Mutating a minibinder against a zeta toxin family protein

The target is a zeta toxin family protein from Fusobacterium.

Target sequence: MDKYFYIFAGVNGSGKSTLYKTNFLNKDIKNSIRINTDEIVYSFGDWKSNIDQIKAGKIAIQLRNKCFLEEKSFNEETTLTGKTILKIIDKAKDLGYKIHLYYIVKLQKKELKIE

Starting binder sequence: QLKKFRLDFLSKKYKLDREIADRFLSKLKKASGNPAPLKIFVIAPETGKIIFQFDNDSGKMFEFQ

Modelled complex:
């Protein structure tokens, strides 16, 4: 059975969380393990707290490692601005994951309004 | 080269955040001696439809309405 790493990519404000939540994507993505630090913070603490953000990051790492050990499909968001997503992609590749990256473009509503 | 051409095409139509996307694709190219088993789907956020697909492992590209 194939195992997938789904990546929602785009700049902040591009709608990557909205796209996931509105179920525009297939059922397999929605059934995969959601690993999102903002959602994790909301489950126990305050998104404005640096301590809670750090704790959520550690939980996300633990969840991802569990997914890798159990060979479960999972999904994450990224802005593509750091090296962490590249390291996760490399590990998923080495473990035989199929990787689907959904890049959400910003449709330039700002430029359309400026015109 | 082909990857750069496709980003230029998308940049004309949808004004992609090209610097970040180019940096990411460049790092993928450097990190892999073999193609990563990666498919990239470019999504129009207002409709949720795929407008472009790149299969990194085969080098194939698909454009959608």
């Amino acid at each position: 059975m194939d195992k997938y790493f789904y990546i929602f990519a785009g700049v902040n404000g591009s709608g990557k969380s909205t796209l996931y939540k509105t179920n525009f994507l297939n059922k397999d993505i929605k059934n995969s393990i959601r690993i999102n630090t903002d959602e994790i913070v909301y489950s126990f603490g305050d998104w404005k707290s640096n301590i809670d953000q750090i704790k959520a990051g550690k939980i996300a790492i633990q969840l991802r490692n569990k997914c890798f050990l159990e060979e479960k499909s999972f999904n994450e968001e990224t802005t593509l601005t750091g090296k962490t997503i590249l390291k996760i992609i490399d590990k998923a590749k080495d473990l035989g994951y199929k990787i689907h990256l959904y890049y959400i473009v910003k449709l330039q509503k700002k430029e359309l309004k400026i015109e | 080269q082909l990857k750069k051409f496709r980003l230029d095409f998308l940049s004309k139509k949808y004004k992609l955040d090209r610097e970040i996307a180019d940096r990411f694709l460049s790092k993928l190219k450097k990190a892999s001696g073999n193609p990563a088993p990666l498919k990239i789907f470019v999504i129009a956020p207002e409709t949720g439809k795929i407008i472009f697909q790149f299969d990194n492992d085969s080098g194939k590209m698909f454009e959608f309405q």

Every structure and binding effect described here is predicted by computation, not measured.

The first round makes A21I in the binder's first helix. One would expect this variant to bind more tightly than the starting design. Ala21 has no stable partner, whereas Ile21 rests against target Tyr103, so the longer hydrophobic side chain probably fills a gap. The variant becomes the reference, the best design so far, on which further mutations are made.

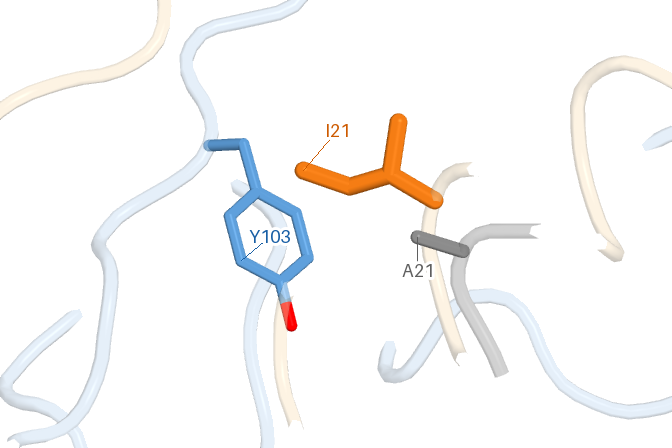
A21I beside target Tyr103, with the old side chain gray, the new one orange and the target residue blue. In every panel, a dashed line is a polar contact in that particular model; a bond that most other predictions lack is treated as absent in the text.

Next come A36V, in a binder loop, and V42Y, in its first strand. The predicted consequence is greatly weakened binding. Binder Ala36 had touched target Lys93, and Val42 had grazed target Tyr103 and Val105, but the variant cannot be placed reliably. Tyrosine may be too bulky here, though neither mutation is tested alone. Both are dropped.

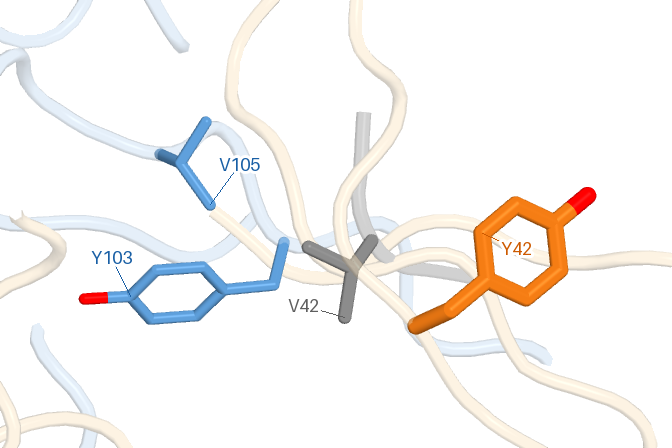
V42Y with target Tyr103 and Val105, the variant laid onto the earlier design's pose.

Versus the reference, I43V with P45A is predicted to bind better. Binder Val43 keeps isoleucine's contacts with target Leu19 and Tyr102 and its strand hydrogen bonds. In the following loop, Ala45 exchanges proline's packing against target Ile104 and Val105 for a backbone hydrogen bond with Val105. Unlike proline, alanine has an amide hydrogen to donate, which may extend the strand pairing. Both mutations are kept.

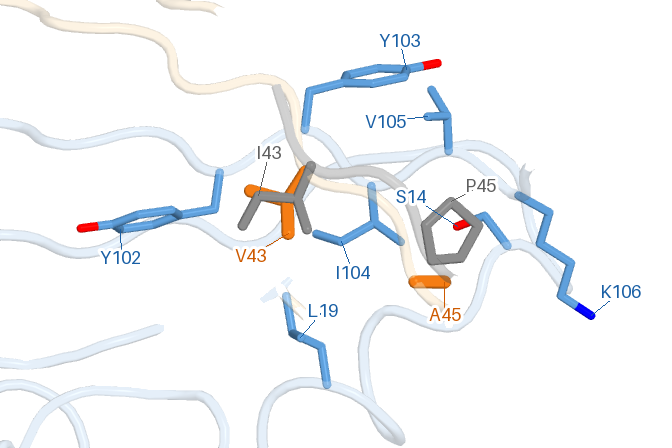
I43V and P45A with target Ser14, Leu19 and Tyr102 through Lys106.

The pair A31V and V42I likely favors complex formation. In the binder helix, Val31 reaches target Asp90, where alanine had no lasting contact. In the strand, Ile42 touches target Tyr103 as well as Val105. Either modest enlargement could improve the fit, although binder Asp17 loses its hydrogen bond to target Tyr103. Both enter the reference.

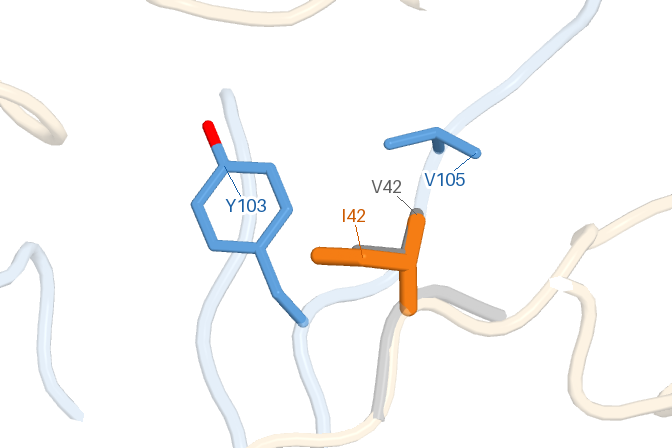
V42I with target Tyr103 and Val105.

With Y14L, I20L and K49R, the modelled association seems to improve. In the binder helix, Leu14 retains only Val105 of the target stretch from Val105 to Gln108 that tyrosine contacted. Binder Leu20 keeps target Leu80 and trades Thr81 for Tyr103, to which binder Asp17 bonds again. Loop position 49 has no steady partner before or after. Better packing around target Tyr103 may outweigh the losses, but the credit cannot be divided. All three carry forward.

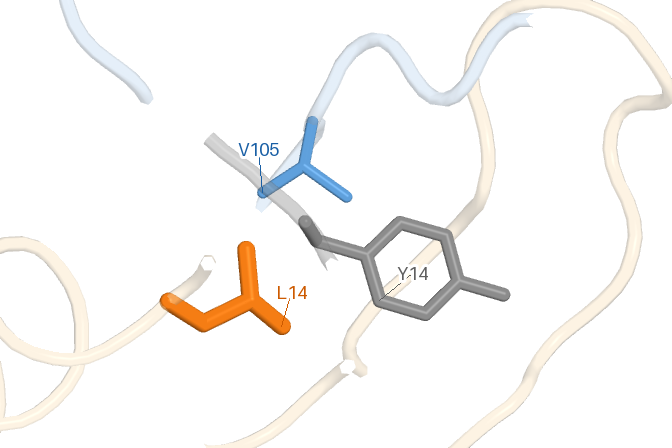
Y14L with target Val105, the old binder laid onto the new pose.

One would expect the P37K variant, compared with the reference, to bind more weakly. This binder loop residue keeps its backbone hydrogen bond with target Ile99, but its side chain moves from target Lys93 to Lys98. Lysine gives up proline's rigidity and brings like charges together, and either could be costly. Pro37 stays.

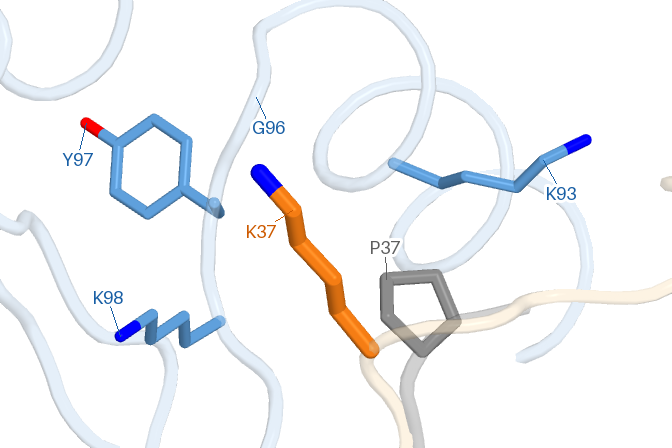
P37K with target Lys93, Gly96, Tyr97 and Lys98.

The computed consequence of L28V is much weaker binding. From the binder helix, Leu28 lies against target Leu86 and Ile89, while valine only brushes Leu86. Valine is apparently too short for this hydrophobic patch, and its branching near the backbone suits helices less well. Leucine is retained.

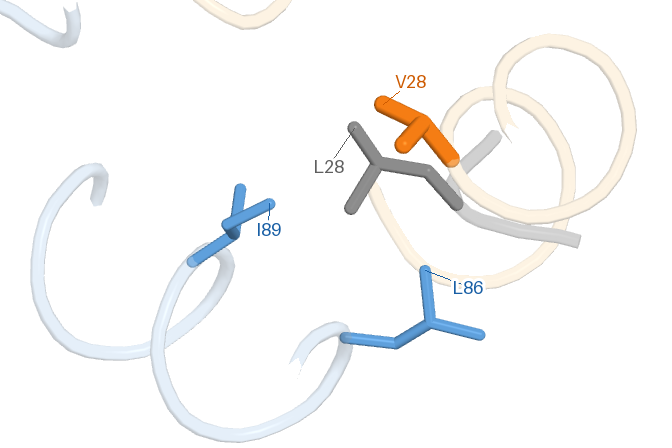
L28V with target Leu86 and Ile89.

Versus the reference, F24V with I51V is predicted to bind far worse. Phe24 in the binder helix spans target Leu80, Leu86, Ile89 and Leu101, of which valine reaches only Leu80. Position 51, in the binder's second strand, skims target Leu107 either way. The missing ring is thus the likelier cause, though it is not isolated. Neither mutation is kept.

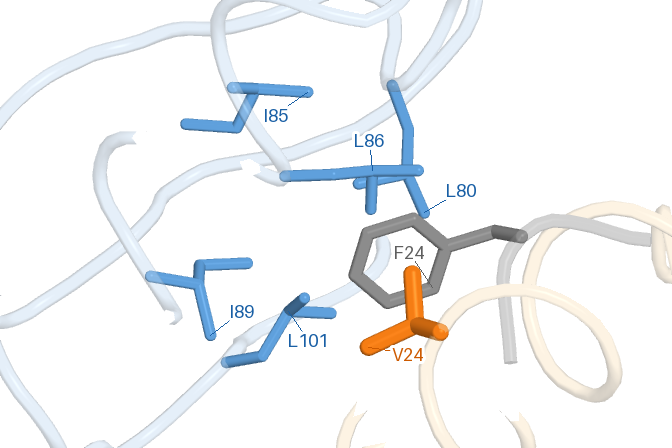
F24V with target Leu80, Ile85, Leu86, Ile89 and Leu101.

A45E likely leaves complex formation about unchanged. In the binder loop, Glu45 preserves alanine's backbone bond with target Val105 and contact with Lys106, adding packing against Gly15 and Ile104 and a hydrogen bond to the Gly15 backbone. The cost of removing water from a charged group may cancel these gains. The reference keeps Ala45.

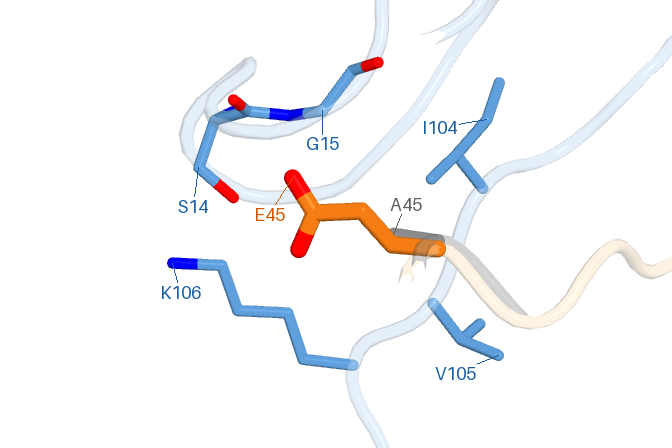
A45E with target Ser14, Gly15, Ile104, Val105 and Lys106.

With K13Q, F24L and A36S, the predicted association deteriorates sharply. In the binder helix, Gln13 loses lysine's salt bridge to target Glu111, and Leu24 only grazes target Leu86, Ile89 and Leu101, which phenylalanine covered. Loop residue Ser36 settles against target Lys93. Lost charge pairing and lost bulk may both matter, and all three mutations are discarded.

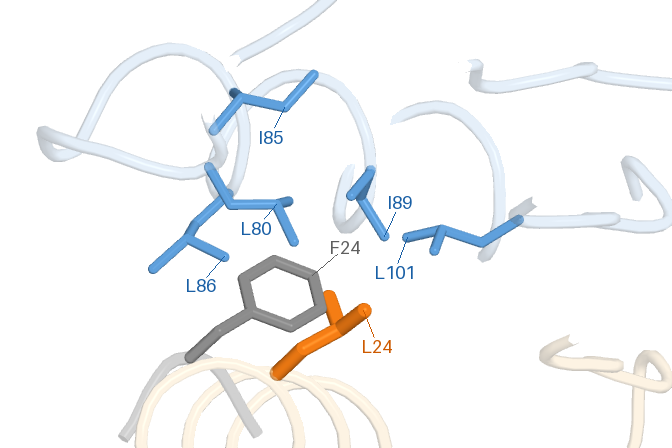
F24L with target Leu80, Ile85, Leu86, Ile89 and Leu101.

One would expect a variant carrying L14N and L28V to bind more weakly than the reference. Binder Asn14 replaces packing against target Val105 with a hydrogen bond to the Lys106 backbone, while Val28 again scarcely reaches target Leu86. The setback is smaller than with L28V alone, so asparagine may compensate in part. The reference stands.

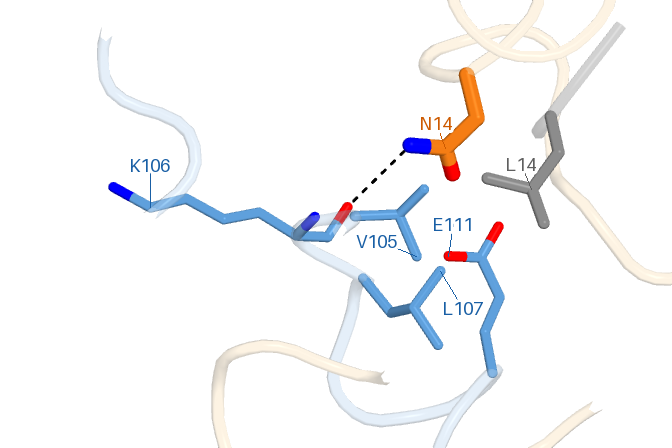
L14N with target Val105, Lys106, Leu107 and Glu111.

For I21V, the predicted consequence is a large loss of binding. Valine loses isoleucine's contact with target Tyr103, and the binder's Asp17 and Leu20 let go of that ring too. Since alanine also fell short, isoleucine's reach appears to support this whole cluster. Ile21 remains.

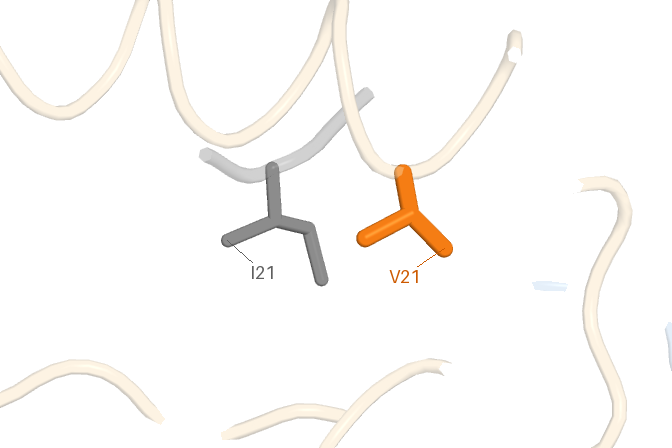
I21V, with the old binder laid onto the new pose.

Versus the reference, L28Y with E46Q is computed to bind worse. Binder Tyr28 keeps target Leu86 and Ile89 and hydrogen bonds to Asp90, but binder Val31 and Ser32 lose their hold on that aspartate, perhaps through crowding. In the loop, Gln46 gains contact with target Leu112 but lacks glutamate's bond to the Gln108 backbone. Either mutation could be responsible, and neither is adopted.

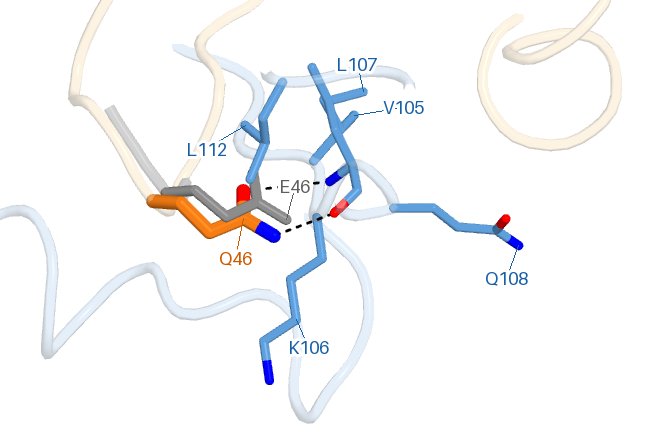
E46Q with target Val105 through Gln108 and Leu112.

V31T likely disfavors complex formation. Val31 in the binder helix sits against target Leu86 and Asp90, whereas threonine just skims Asp90, and neighboring Ser32 loses target Asp90 and Lys93. The two side chains are similar in size, which suggests that hydrophobic character matters here. Valine stays.

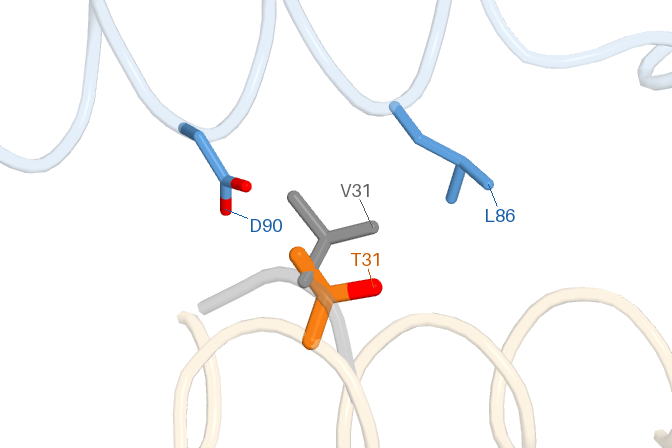
V31T with target Leu86 and Asp90.

With K39G and E46R, the modelled association seems to deteriorate greatly. Binder Gly39 keeps the strand's backbone bonds with target Ile99 and Leu101 but has no side chain to lay against His100. Binder Arg46 loses glutamate's contacts with target Lys106 through Gln108. Glycine may loosen the strand, and target Lys106 may repel arginine. Both are set aside.

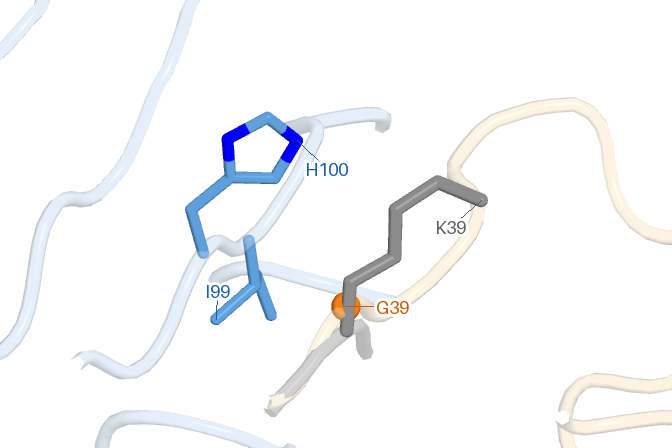
K39G with target Ile99 and His100.

One would expect the D17L variant to bind more weakly than the reference. In the binder helix, Leu17 touches target Tyr103 and Val105 but cannot make aspartate's hydrogen bond to Tyr103. Binder Leu14 and Ile21 also lose their contacts with these residues, so the leucine seems to displace its neighbors. Asp17 is retained.

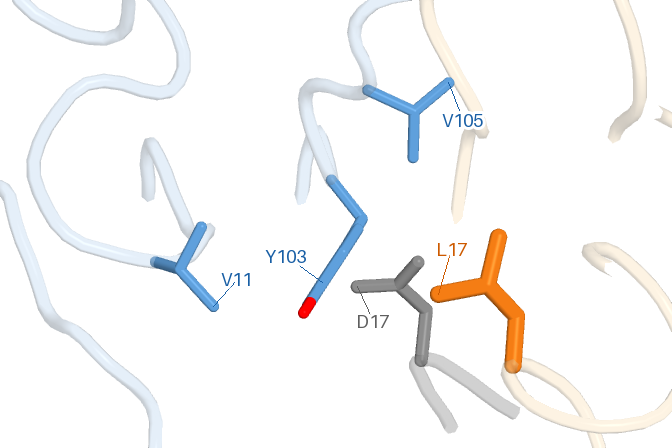
D17L with target Val11, Tyr103 and Val105.

The best design overall comes from the fifth round and carries Y14L, I20L, A21I, A31V, V42I, I43V, P45A and K49R. It is predicted to bind far better than the start, with a confidently modelled interface.

Final binder sequence: QLKKFRLDFLSKKLKLDRELIDRFLSKLKKVSGNPAPLKIFIVAAETGRIIFQFDNDSGKMFEFQ

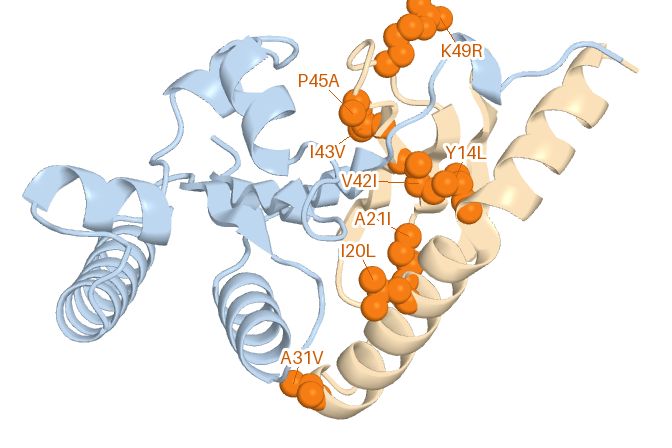
The final complex, with the target pale blue, the binder pale orange and side chains that differ from the start as orange spheres.

The predictions favor a binder that pairs its backbone with target Ile99 through Val105 and covers the adjacent hydrophobic surface with a helix. On that helix, they favor aromatic Phe24, Leu28 and nonpolar Val31 around target Leu86, and Ile21 with hydrogen-bonding Asp17 at target Tyr103. Support for Phe24, for leucines at binder positions 14 and 20, and for Lys13 opposite target Glu111 comes only from combined mutations.

Along the binder strand and its loops, the predictions favor Pro37 and accept alanine or glutamate at 45. Less directly, they support Lys39, medium aliphatic side chains at 42 and 43, and Glu46. They argue against shortening binder residues 21, 24 or 28, making 31 polar or putting leucine at 17, and cast doubt on tyrosine at 28 or 42, glycine at 39 and arginine at 46. A new contact is best judged together with what its neighbors give up.